# Designing an antibody against a DUF4156 domain-containing protein

The starting design is an antibody Fv, a paired heavy-chain and light-chain variable domain, set against a DUF4156 domain-containing protein from a Burkholderiaceae bacterium. Every structure and outcome here is computed, not measured.

Target: MKKPTKLLLGLMCATPLVASAVTHYTVAHTRIHGQDVIIFPVSGKMKAVPSSDKEALVRGLTRCANSAGLSGRAVIAWPNHNGTVGAYGPKKVIPHFETINMNWVTQRVNKKLACD

Starting design: VH: DVQLQESGPSLVKPSQTLSLTCSVTGDSDTNDSWSWIRKFPGNRLEYMGYVIMNIYKVYNPSLKSRISITRDTSKNQYYLDLNSVTTEDTATYYCANDYGDYWGQGTLVTVSA VL: DIVLTQSPATLSVTPGNSVSLSCRASQSIEDDLHWYQQKSHESPRLLIKYASKLASGIPSRFSGSGSGTDFTLSINSVETEDFGMYFCQQEYSSPFTFGGGTKLEIK

Predicted structure:
Amino acid sequence: MKKPTKLLLGLMCATPLVASAVTHYTVAHTRIHGQDVIIFPVSGKMKAVPSSDKEALVRGLTRCANSAGLSGRAVIAWPNHNGTVGAYGPKKVIPHFETINMNWVTQRVNKKLACD
Amino acid sequence: DVQLQESGPSLVKPSQTLSLTCSVTGDSDTNDSWSWIRKFPGNRLEYMGYVIMNIYKVYNPSLKSRISITRDTSKNQYYLDLNSVTTEDTATYYCANDYGDYWGQGTLVTVSA
Amino acid sequence: DIVLTQSPATLSVTPGNSVSLSCRASQSIEDDLHWYQQKSHESPRLLIKYASKLASGIPSRFSGSGSGTDFTLSINSVETEDFGMYFCQQEYSSPFTFGGGTKLEIK
Repeated sequence: MKKPTKLLLGLMCATPLVASAVTHYTVAHTRIHGQDVIIFPVSGKMKAVPSSDKEALVRGLTRCANSAGLSGRAVIAWPNHNGTVGAYGPKKVIPHFETINMNWVTQRVNKKLACD
Repeated sequence: DVQLQESGPSLVKPSQTLSLTCSVTGDSDTNDSWSWIRKFPGNRLEYMGYVIMNIYKVYNPSLKSRISITRDTSKNQYYLDLNSVTTEDTATYYCANDYGDYWGQGTLVTVSA
Repeated sequence: DIVLTQSPATLSVTPGNSVSLSCRASQSIEDDLHWYQQKSHESPRLLIKYASKLASGIPSRFSGSGSGTDFTLSINSVETEDFGMYFCQQEYSSPFTFGGGTKLEIK
């Protein structure tokens, strides 16, 4: 007569959440101008990412880092081709990144972090 | 010292999913980005998308609903999935590293009934 | 999308002579422009990065110049192995885009 194939309930138990890969980061958790920060070194291609997307990314990385017990706010940092560092994060700490190179960041890497 | 190689089917039927693998050998960098680029007949190149450390994925808007780029760090492999292909997806497919100085050899994929 | 317009479409040259290839962007891309060579049956090969930075292993007869919207690839004293396609590519804004190419061929 009519034979429904159903979609039992799959929506609630949506396997996509289970299929999400855990991503591992090596980060510098440190303090700049009295602000705890978690610095995520990333590809220079990040320069081309819109600021609104960088903001959303930094908020998500902050939540992940804080859930893992790392205090502060995330900063993403990338190498520019002229040796300077691009950065996005708390306004208070950004001027510091105008004074360093990526070696400053990589030498301060001290934590491993797993995020969903 | 990095080498990239694409692998996957050379012939795919319309409406199927095209799945390609990029295998990376030599020194790998967990902070790099990886890209997929294709070349159509007639020498037109299209940047399909890239991923930055698996934290940010950028897809060409012309492909956004059909494309997925993923990574398996345990095998040092990168994957391209392109859903619902048509004959207009016939192209040579390349993977490339962050700086664009290492490309795979390319794999021709023909979409034909 | 940022459109890159390459000219000429085809450039015929006698080996030993010098040439310049043009790439024009539809908006300023600062210096985020790269040049690739692709010979028949080969993968693209990076020549110039960031408008003017010679890639590793590339002969010094290749050079790049320009910023903003107008870019030039120069080849001094063209050699027979230089014939093939040349593409510019911008990395300023997503989606990244390529020019239509210039074919360099023997005169």

Numbering is sequential along each chain, and residues without a chain label belong to the target.

The target's Lys45 sits among heavy-chain Tyr50, Ile52 and Asp98 and light-chain Glu91 and Phe96. Heavy-chain CDR-H2 also covers Tyr25, Val42, Met46, Val49 and Leu57, while the light chain meets Lys47 and His81. Each design is compared with the current lead, initially this one.

## 1. Heavy-chain S35R + light-chain K53G

Heavy-chain Ser35 grazes Lys45, and light-chain Lys53 grazes His81. Do these mutations disrupt association with the target?

Prediction: Yes, association is disrupted. The pose shifts, the glycine makes no lasting contact, and heavy-chain Asp98 loses its salt bridge to Lys45. The arginine puts positive charge beside that lysine, so repulsion is a likely contributor.

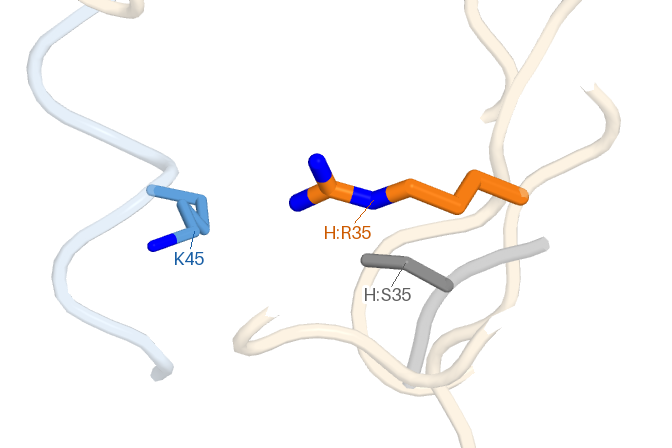
Heavy-chain S35R beside Lys45, with the old side chain gray, the new one orange and target residues blue. In every panel, a dashed line is a polar contact in that particular model; the discussion ignores those that don't recur across predictions.

## 2. Heavy-chain I52V + I55Y

In CDR-H2, heavy-chain Ile52 rests against Lys45 and Met46, and Ile55 against Leu57. If you tried this pair, what outcome for binding would you anticipate?

Prediction: A decline. No reliable pose emerges. Valine may underfill its space, or tyrosine may crowd Leu57.

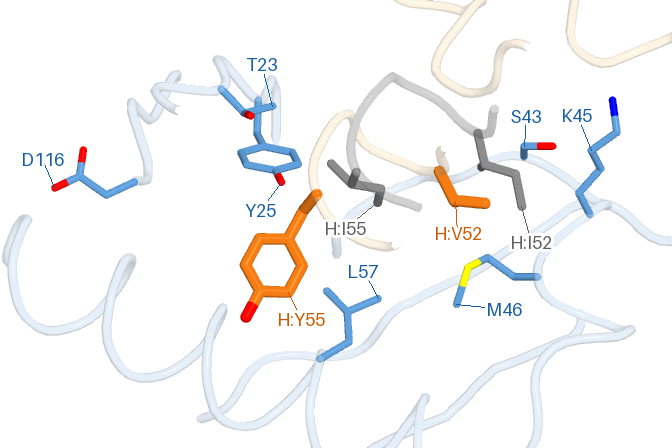
Heavy-chain I52V + I55Y near Lys45, Met46 and Leu57.

## 3. Heavy-chain N54G + D98R

Heavy-chain Asn54 lies against Thr23. Heavy-chain Asp98, in CDR-H3, hydrogen-bonds to Ser43 and holds Lys45 through a salt bridge and a backbone hydrogen bond. Would these mutations help or hurt the interaction?

Prediction: Hurt. The binder's placement becomes uncertain. Reversing the charge next to Lys45 is the likelier cause.

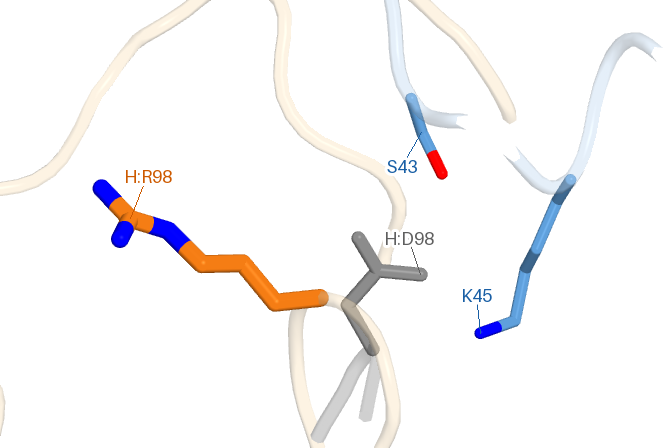
Heavy-chain D98R near Ser43 and Lys45.

## 4. Heavy-chain M53I + D98L

Heavy-chain Met53 nestles against Tyr25 and Val42, while heavy-chain Asp98 engages Ser43 and Lys45. For binding, is this variant an upgrade or a downgrade?

Prediction: A downgrade, with no dependable pose. Leucine cannot form the salt bridge, and branched isoleucine may fit less well than flexible methionine.

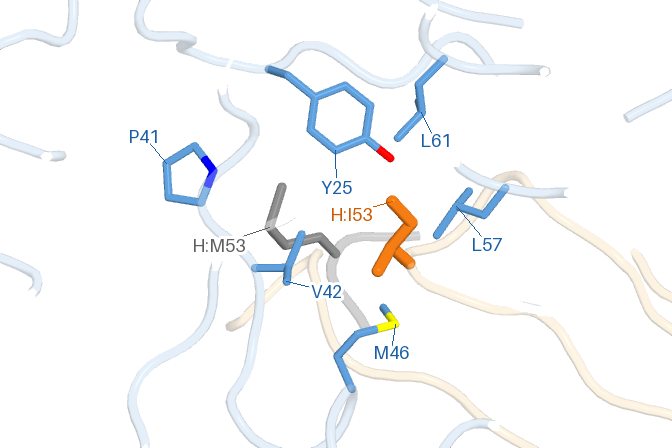
Heavy-chain M53I near Tyr25, Val42 and Met46.

## 5. Heavy-chain S33G + S35G + N54D + light-chain E91I

Heavy-chain Ser33 and Ser35 brush Lys45, the former also brushing Ser43, and heavy-chain Asn54 meets Thr23. Light-chain Glu91 forms a salt bridge with Lys45. Does this combination disrupt association?

Prediction: Yes, association is disrupted. The complex cannot be modelled confidently. Stripping polar groups from around Lys45 may matter, though no single mutation can be blamed.

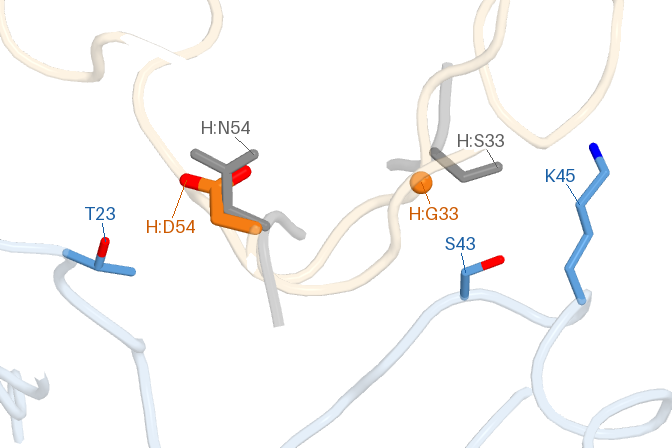
Heavy-chain S33G + N54D near Thr23, Ser43 and Lys45.

## 6. Light-chain Y50M + E91W

Light-chain Tyr50 leans on His81, and light-chain Glu91 pairs with Lys45. What would you anticipate for binding?

Prediction: A decline, without a trustworthy pose. Methionine gives up a ring against the histidine, and tryptophan may be too bulky and nonpolar beside the lysine.

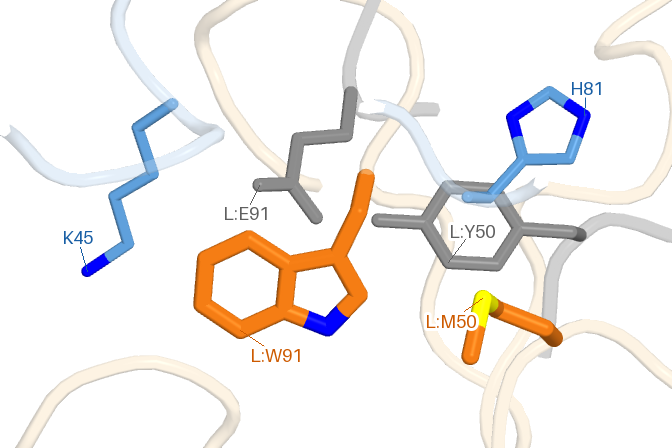
Light-chain Y50M + E91W near His81 and Lys45.

## 7. Heavy-chain Y56R + light-chain F96W

Heavy-chain Tyr56 covers Val49 and Asp53 and hydrogen-bonds to the latter. Light-chain Phe96 contacts Lys45 and Ala48. Would these mutations help or hurt?

Prediction: Hurt, and badly. No convincing pose remains. Arginine could pair with Asp53, but the original rings may supply a fit that neither replacement matches.

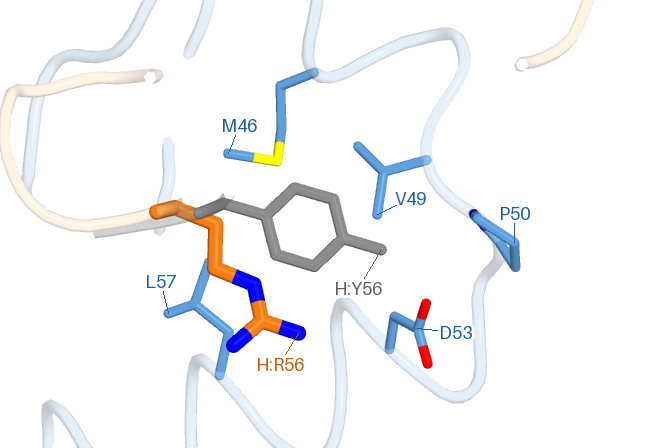
Heavy-chain Y56R, laid onto the earlier design's pose, near Val49, Asp53 and Leu57.

## 8. Heavy-chain S33K + D98Q

Heavy-chain Ser33 lies at the edge of Ser43 and Lys45, both of which heavy-chain Asp98 bonds to. Is this variant an upgrade or a downgrade?

Prediction: A large downgrade. The pose is unresolved. Adding a positive charge while removing a negative one probably makes the site unwelcoming to Lys45.

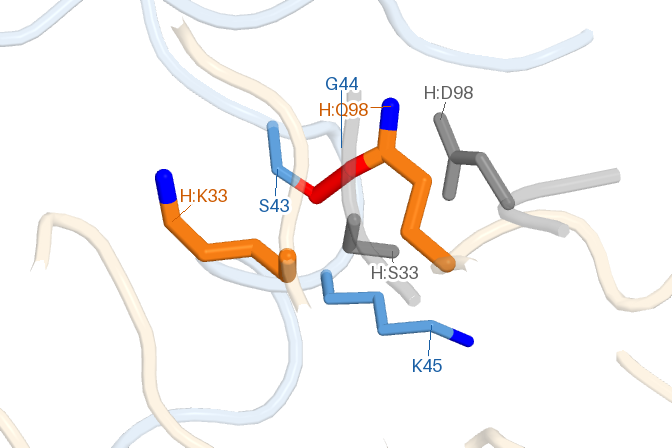
Heavy-chain S33K + D98Q near Ser43, Gly44 and Lys45.

## 9. Heavy-chain I52G + light-chain S93T

Heavy-chain Ile52 sits against Lys45 and Met46, and light-chain Ser93 skims Ala48. Do these mutations disrupt association?

Prediction: Yes, association is disrupted. Threonine still skims Ala48, but glycine makes no stable contact. The pose moves, and heavy-chain Tyr56 loses its hydrogen bond to Asp53. Lost hydrophobic packing is the likely explanation.

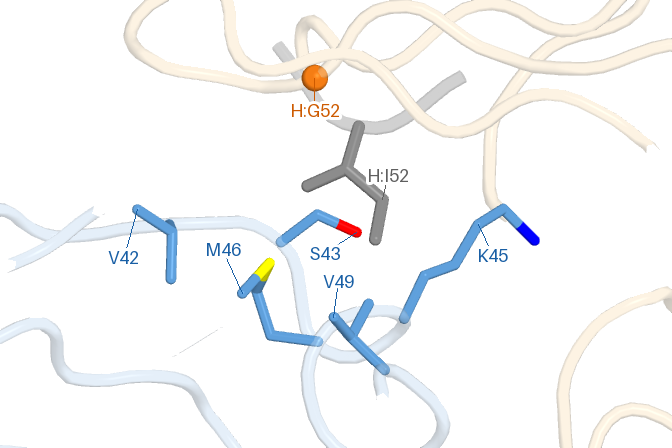
Heavy-chain I52G near Lys45, Met46 and Val49.

## 10. Heavy-chain I52F + M53Y

Heavy-chain Ile52 contacts Lys45 and Met46, and neighbouring Met53 contacts Tyr25 and Val42. What would you anticipate from rings at both positions?

Prediction: A decline. Phenylalanine additionally reaches Ser43 and Val49, and tyrosine hydrogen-bonds with Thr23 and the Pro41 backbone. These contacts do not explain the result, though the shifted pose suggests that the rings displace the binder.

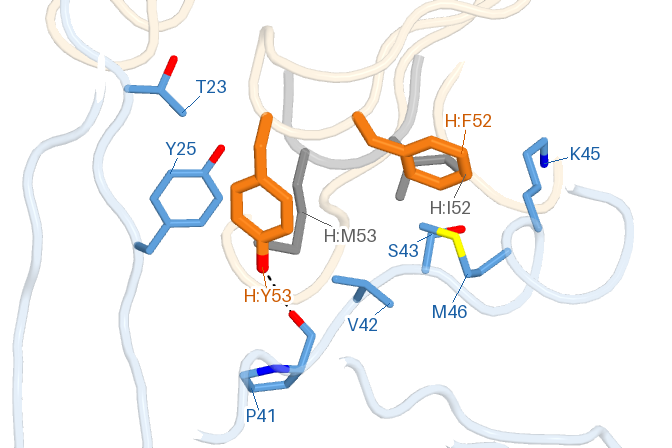
Heavy-chain I52F + M53Y near Thr23, Tyr25, Pro41, Val42 and Met46.

## 11. Heavy-chain T30D + Y99D

Heavy-chain Thr30, in CDR-H1, has no regular target contact, and heavy-chain Tyr99, in CDR-H3, only grazes Lys45. Would these mutations help or hurt?

Prediction: Help, greatly, and this becomes the current lead. Heavy-chain Asp30 lies along the Thr23–Tyr25 strand and hydrogen-bonds to the His24 backbone, including through its own backbone. Heavy-chain Asn31 now meets Tyr25 and the Thr26 backbone. This new grip plausibly drives the gain. Heavy-chain Asp99 makes no persistent contact, though its charge may suit Lys45.

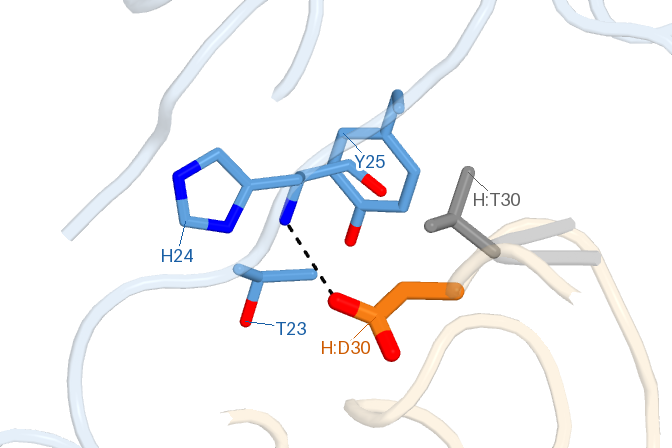
Heavy-chain T30D beside Thr23, His24 and Tyr25, with the old binder laid onto the new pose.

## 12. Heavy-chain D29Y + S35W + D98L + light-chain D32W

In the current lead, heavy-chain Asp29 hydrogen-bonds to Thr26, heavy-chain Ser35 brushes Lys45, and heavy-chain Asp98 holds Ser43 and Lys45. Light-chain Asp32 pairs with Lys47. Is this variant an upgrade or a downgrade?

Prediction: A large downgrade. In a shifted pose, the tyrosine spans His24–Thr26 and bonds to Lys112, the heavy-chain tryptophan meets Lys45, and the light-chain one meets His81. The leucine finds no steady partner. The added packing apparently cannot repay the lost salt bridges to Lys45 and Lys47.

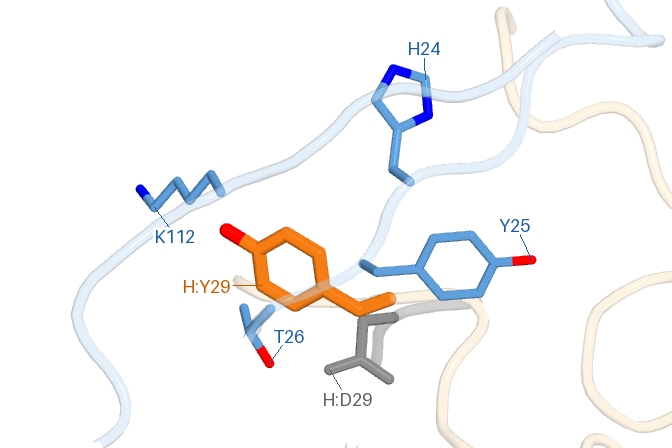
Heavy-chain D29Y near His24, Tyr25, Thr26 and Lys112.

## 13. Heavy-chain D98L + light-chain F96L

Heavy-chain Asp98 bonds to Ser43 and Lys45, while light-chain Phe96 presses on Lys45 and Ala48. Do leucines here disrupt association?

Prediction: Yes, severely. No credible pose is found. Lys45 presumably loses both a charge partner and an aromatic wall.

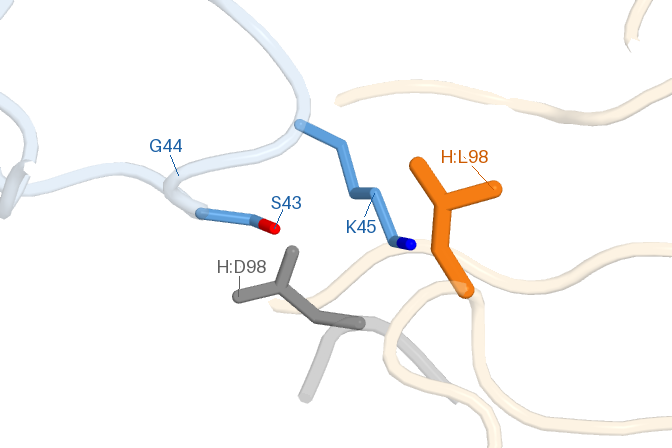
Heavy-chain D98L near Ser43, Gly44 and Lys45.

## 14. Heavy-chain I52T + Y56K

Heavy-chain Ile52 meets Lys45 and Met46. Heavy-chain Tyr56 covers Val49, Asp53 and Leu57 and hydrogen-bonds to Asp53. What would you anticipate for binding?

Prediction: A steep decline. Threonine only grazes Met46. Lysine forms a salt bridge with Asp53 and keeps Val49 but loses Leu57. This patch seems to value hydrophobic coverage above a charge pair.

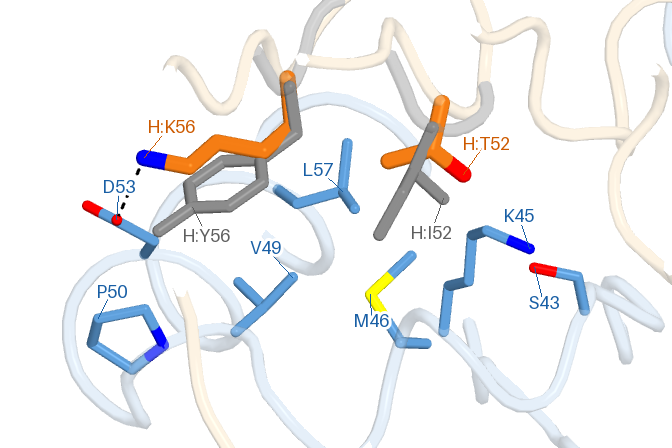
Heavy-chain I52T + Y56K near Met46, Val49, Asp53 and Leu57.

## 15. Heavy-chain I52L + I55V

Heavy-chain Ile52 lies against Lys45 and Met46, and heavy-chain Ile55 against Leu57. Would these mutations help or hurt?

Prediction: Neither, really, so the current lead stays. Leucine keeps Met46, valine only skims Tyr25 and Leu57, and heavy-chain Ser33 gains a hydrogen bond to Lys45. Both replacements remain aliphatic, which may explain the tolerance.

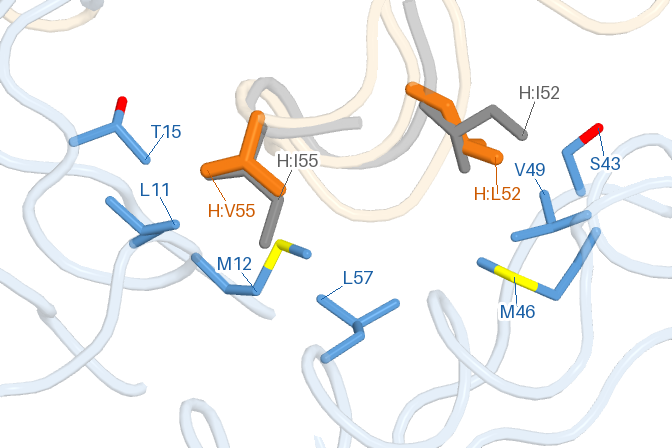
Heavy-chain I52L + I55V near Met46, Val49 and Leu57.

## 16. Heavy-chain D29S + Y50Q

Heavy-chain Asp29 hydrogen-bonds to Thr26, and heavy-chain Tyr50 flanks Lys45. Is this variant an upgrade or a downgrade?

Prediction: A downgrade. Both replacements make only glancing contact with those partners, and heavy-chain Asp30 no longer packs against His24. Loosening the strand and the lysine together probably accounts for it.

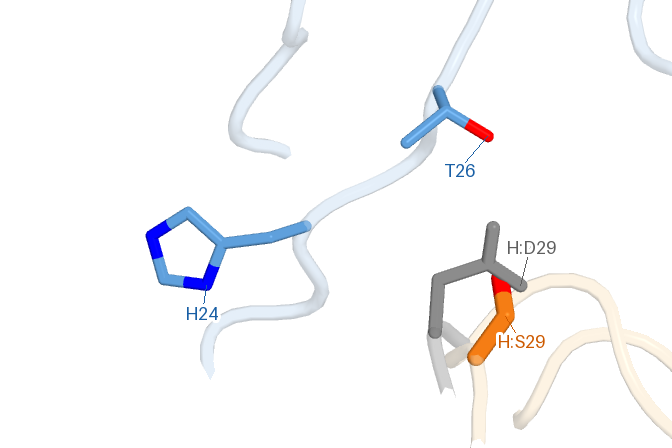
Heavy-chain D29S near His24 and Thr26.

## 17. Light-chain D31Y + E91Q

Light-chain Asp31 touches and hydrogen-bonds to His81, and light-chain Glu91 forms a salt bridge with Lys45. Do these mutations disrupt association?

Prediction: No, association is promoted, and this becomes the current lead. Tyrosine rests on His81. Glutamine stays against Lys45, which gains a hydrogen bond from heavy-chain Tyr47 but loses its salt bridges, including that to heavy-chain Asp98. The contacts do not fully explain the gain. A ring may suit His81, and glutamine preserves glutamate's size and polarity, unlike the earlier isoleucine and tryptophan.

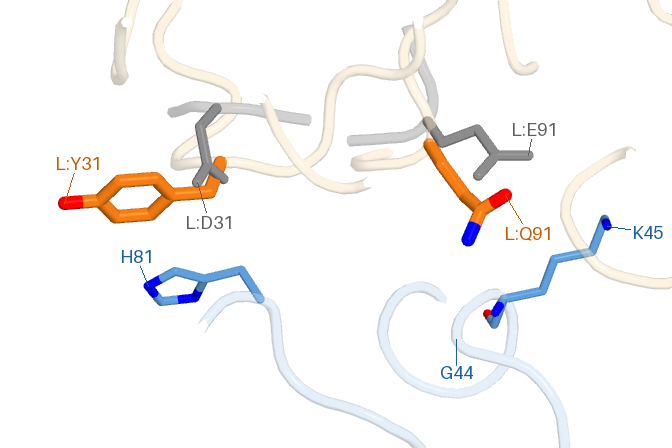
Light-chain D31Y + E91Q near His81, Gly44 and Lys45.

## 18. Heavy-chain S33P + I52L + N54G + light-chain S93T

Heavy-chain Ser33 now hydrogen-bonds to Ser43, and heavy-chain Asn54 to Thr23. Heavy-chain Ile52 contacts Lys45 and Met46, while light-chain Ser93 has no consistent partner. What would you anticipate for binding?

Prediction: An improvement, making this the current lead. Proline sits against Ser43, leucine keeps Lys45 and Met46, glycine grazes Thr23, and threonine grazes Ala48. Heavy-chain Asp98 regains its salt bridge, heavy-chain Asp99 bonds to Ser43, and heavy-chain Thr73 meets Val22. Proline may stiffen CDR-H1, but the credit cannot be divided.

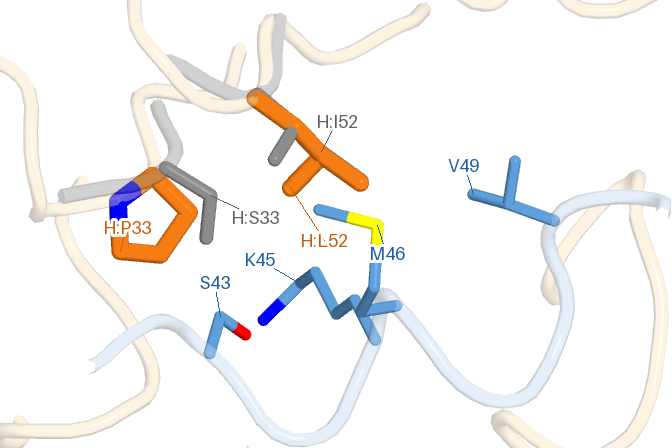
Heavy-chain S33P + I52L near Ser43, Lys45 and Met46.

## What this target wants

Design 18 is the best overall, with a confidently modelled interface and predicted binding far better than the start. It carries heavy-chain T30D + S33P + I52L + N54G + Y99D and light-chain D31Y + E91Q + S93T.

Final design: VH: DVQLQESGPSLVKPSQTLSLTCSVTGDSDDNDPWSWIRKFPGNRLEYMGYVLMGIYKVYNPSLKSRISITRDTSKNQYYLDLNSVTTEDTATYYCANDDGDYWGQGTLVTVSA VL: DIVLTQSPATLSVTPGNSVSLSCRASQSIEYDLHWYQQKSHESPRLLIKYASKLASGIPSRFSGSGSGTDFTLSINSVETEDFGMYFCQQQYTSPFTFGGGTKLEIK

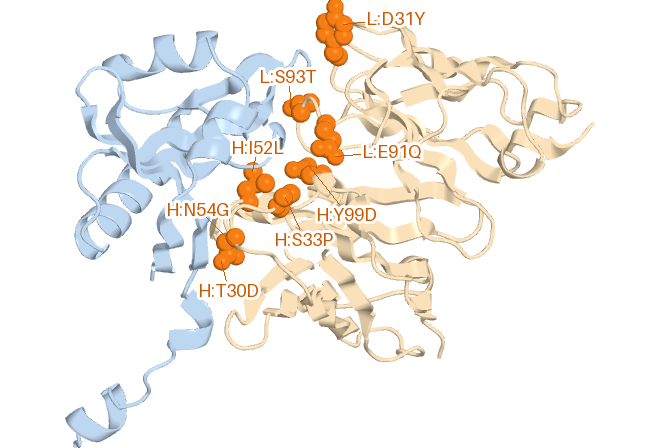
The whole final complex, with the target pale blue, the binder pale orange and side chains that differ from the start as orange spheres.

The predictions favor surrounding Lys45 with acids at heavy-chain 98 and 99, rings at heavy-chain 50 and light-chain 96, and a polar glutamine at light-chain 91. Light-chain Glu30 and Asp32 pair with Lys47, and light-chain Tyr31 and Tyr50 meet His81.

Along the Thr23–Thr26 strand, they favor hydrogen bonding from heavy-chain Asp29, Asp30 and Asn31. On the hydrophobic patch, they favor leucine or isoleucine at heavy-chain 52, methionine at 53 reaching Phe40, Val42, Leu61 and Ile76, an aliphatic residue at 55, and tyrosine at 56.

Mutations always come in combination here, so individual preferences are inferences. The predictions argue against adding positive charge near Lys45, replacing heavy-chain Asp98, shrinking or enlarging heavy-chain 52, and trading heavy-chain Tyr56 for a basic residue. Extra contacts from bulky rings do not by themselves improve predicted binding.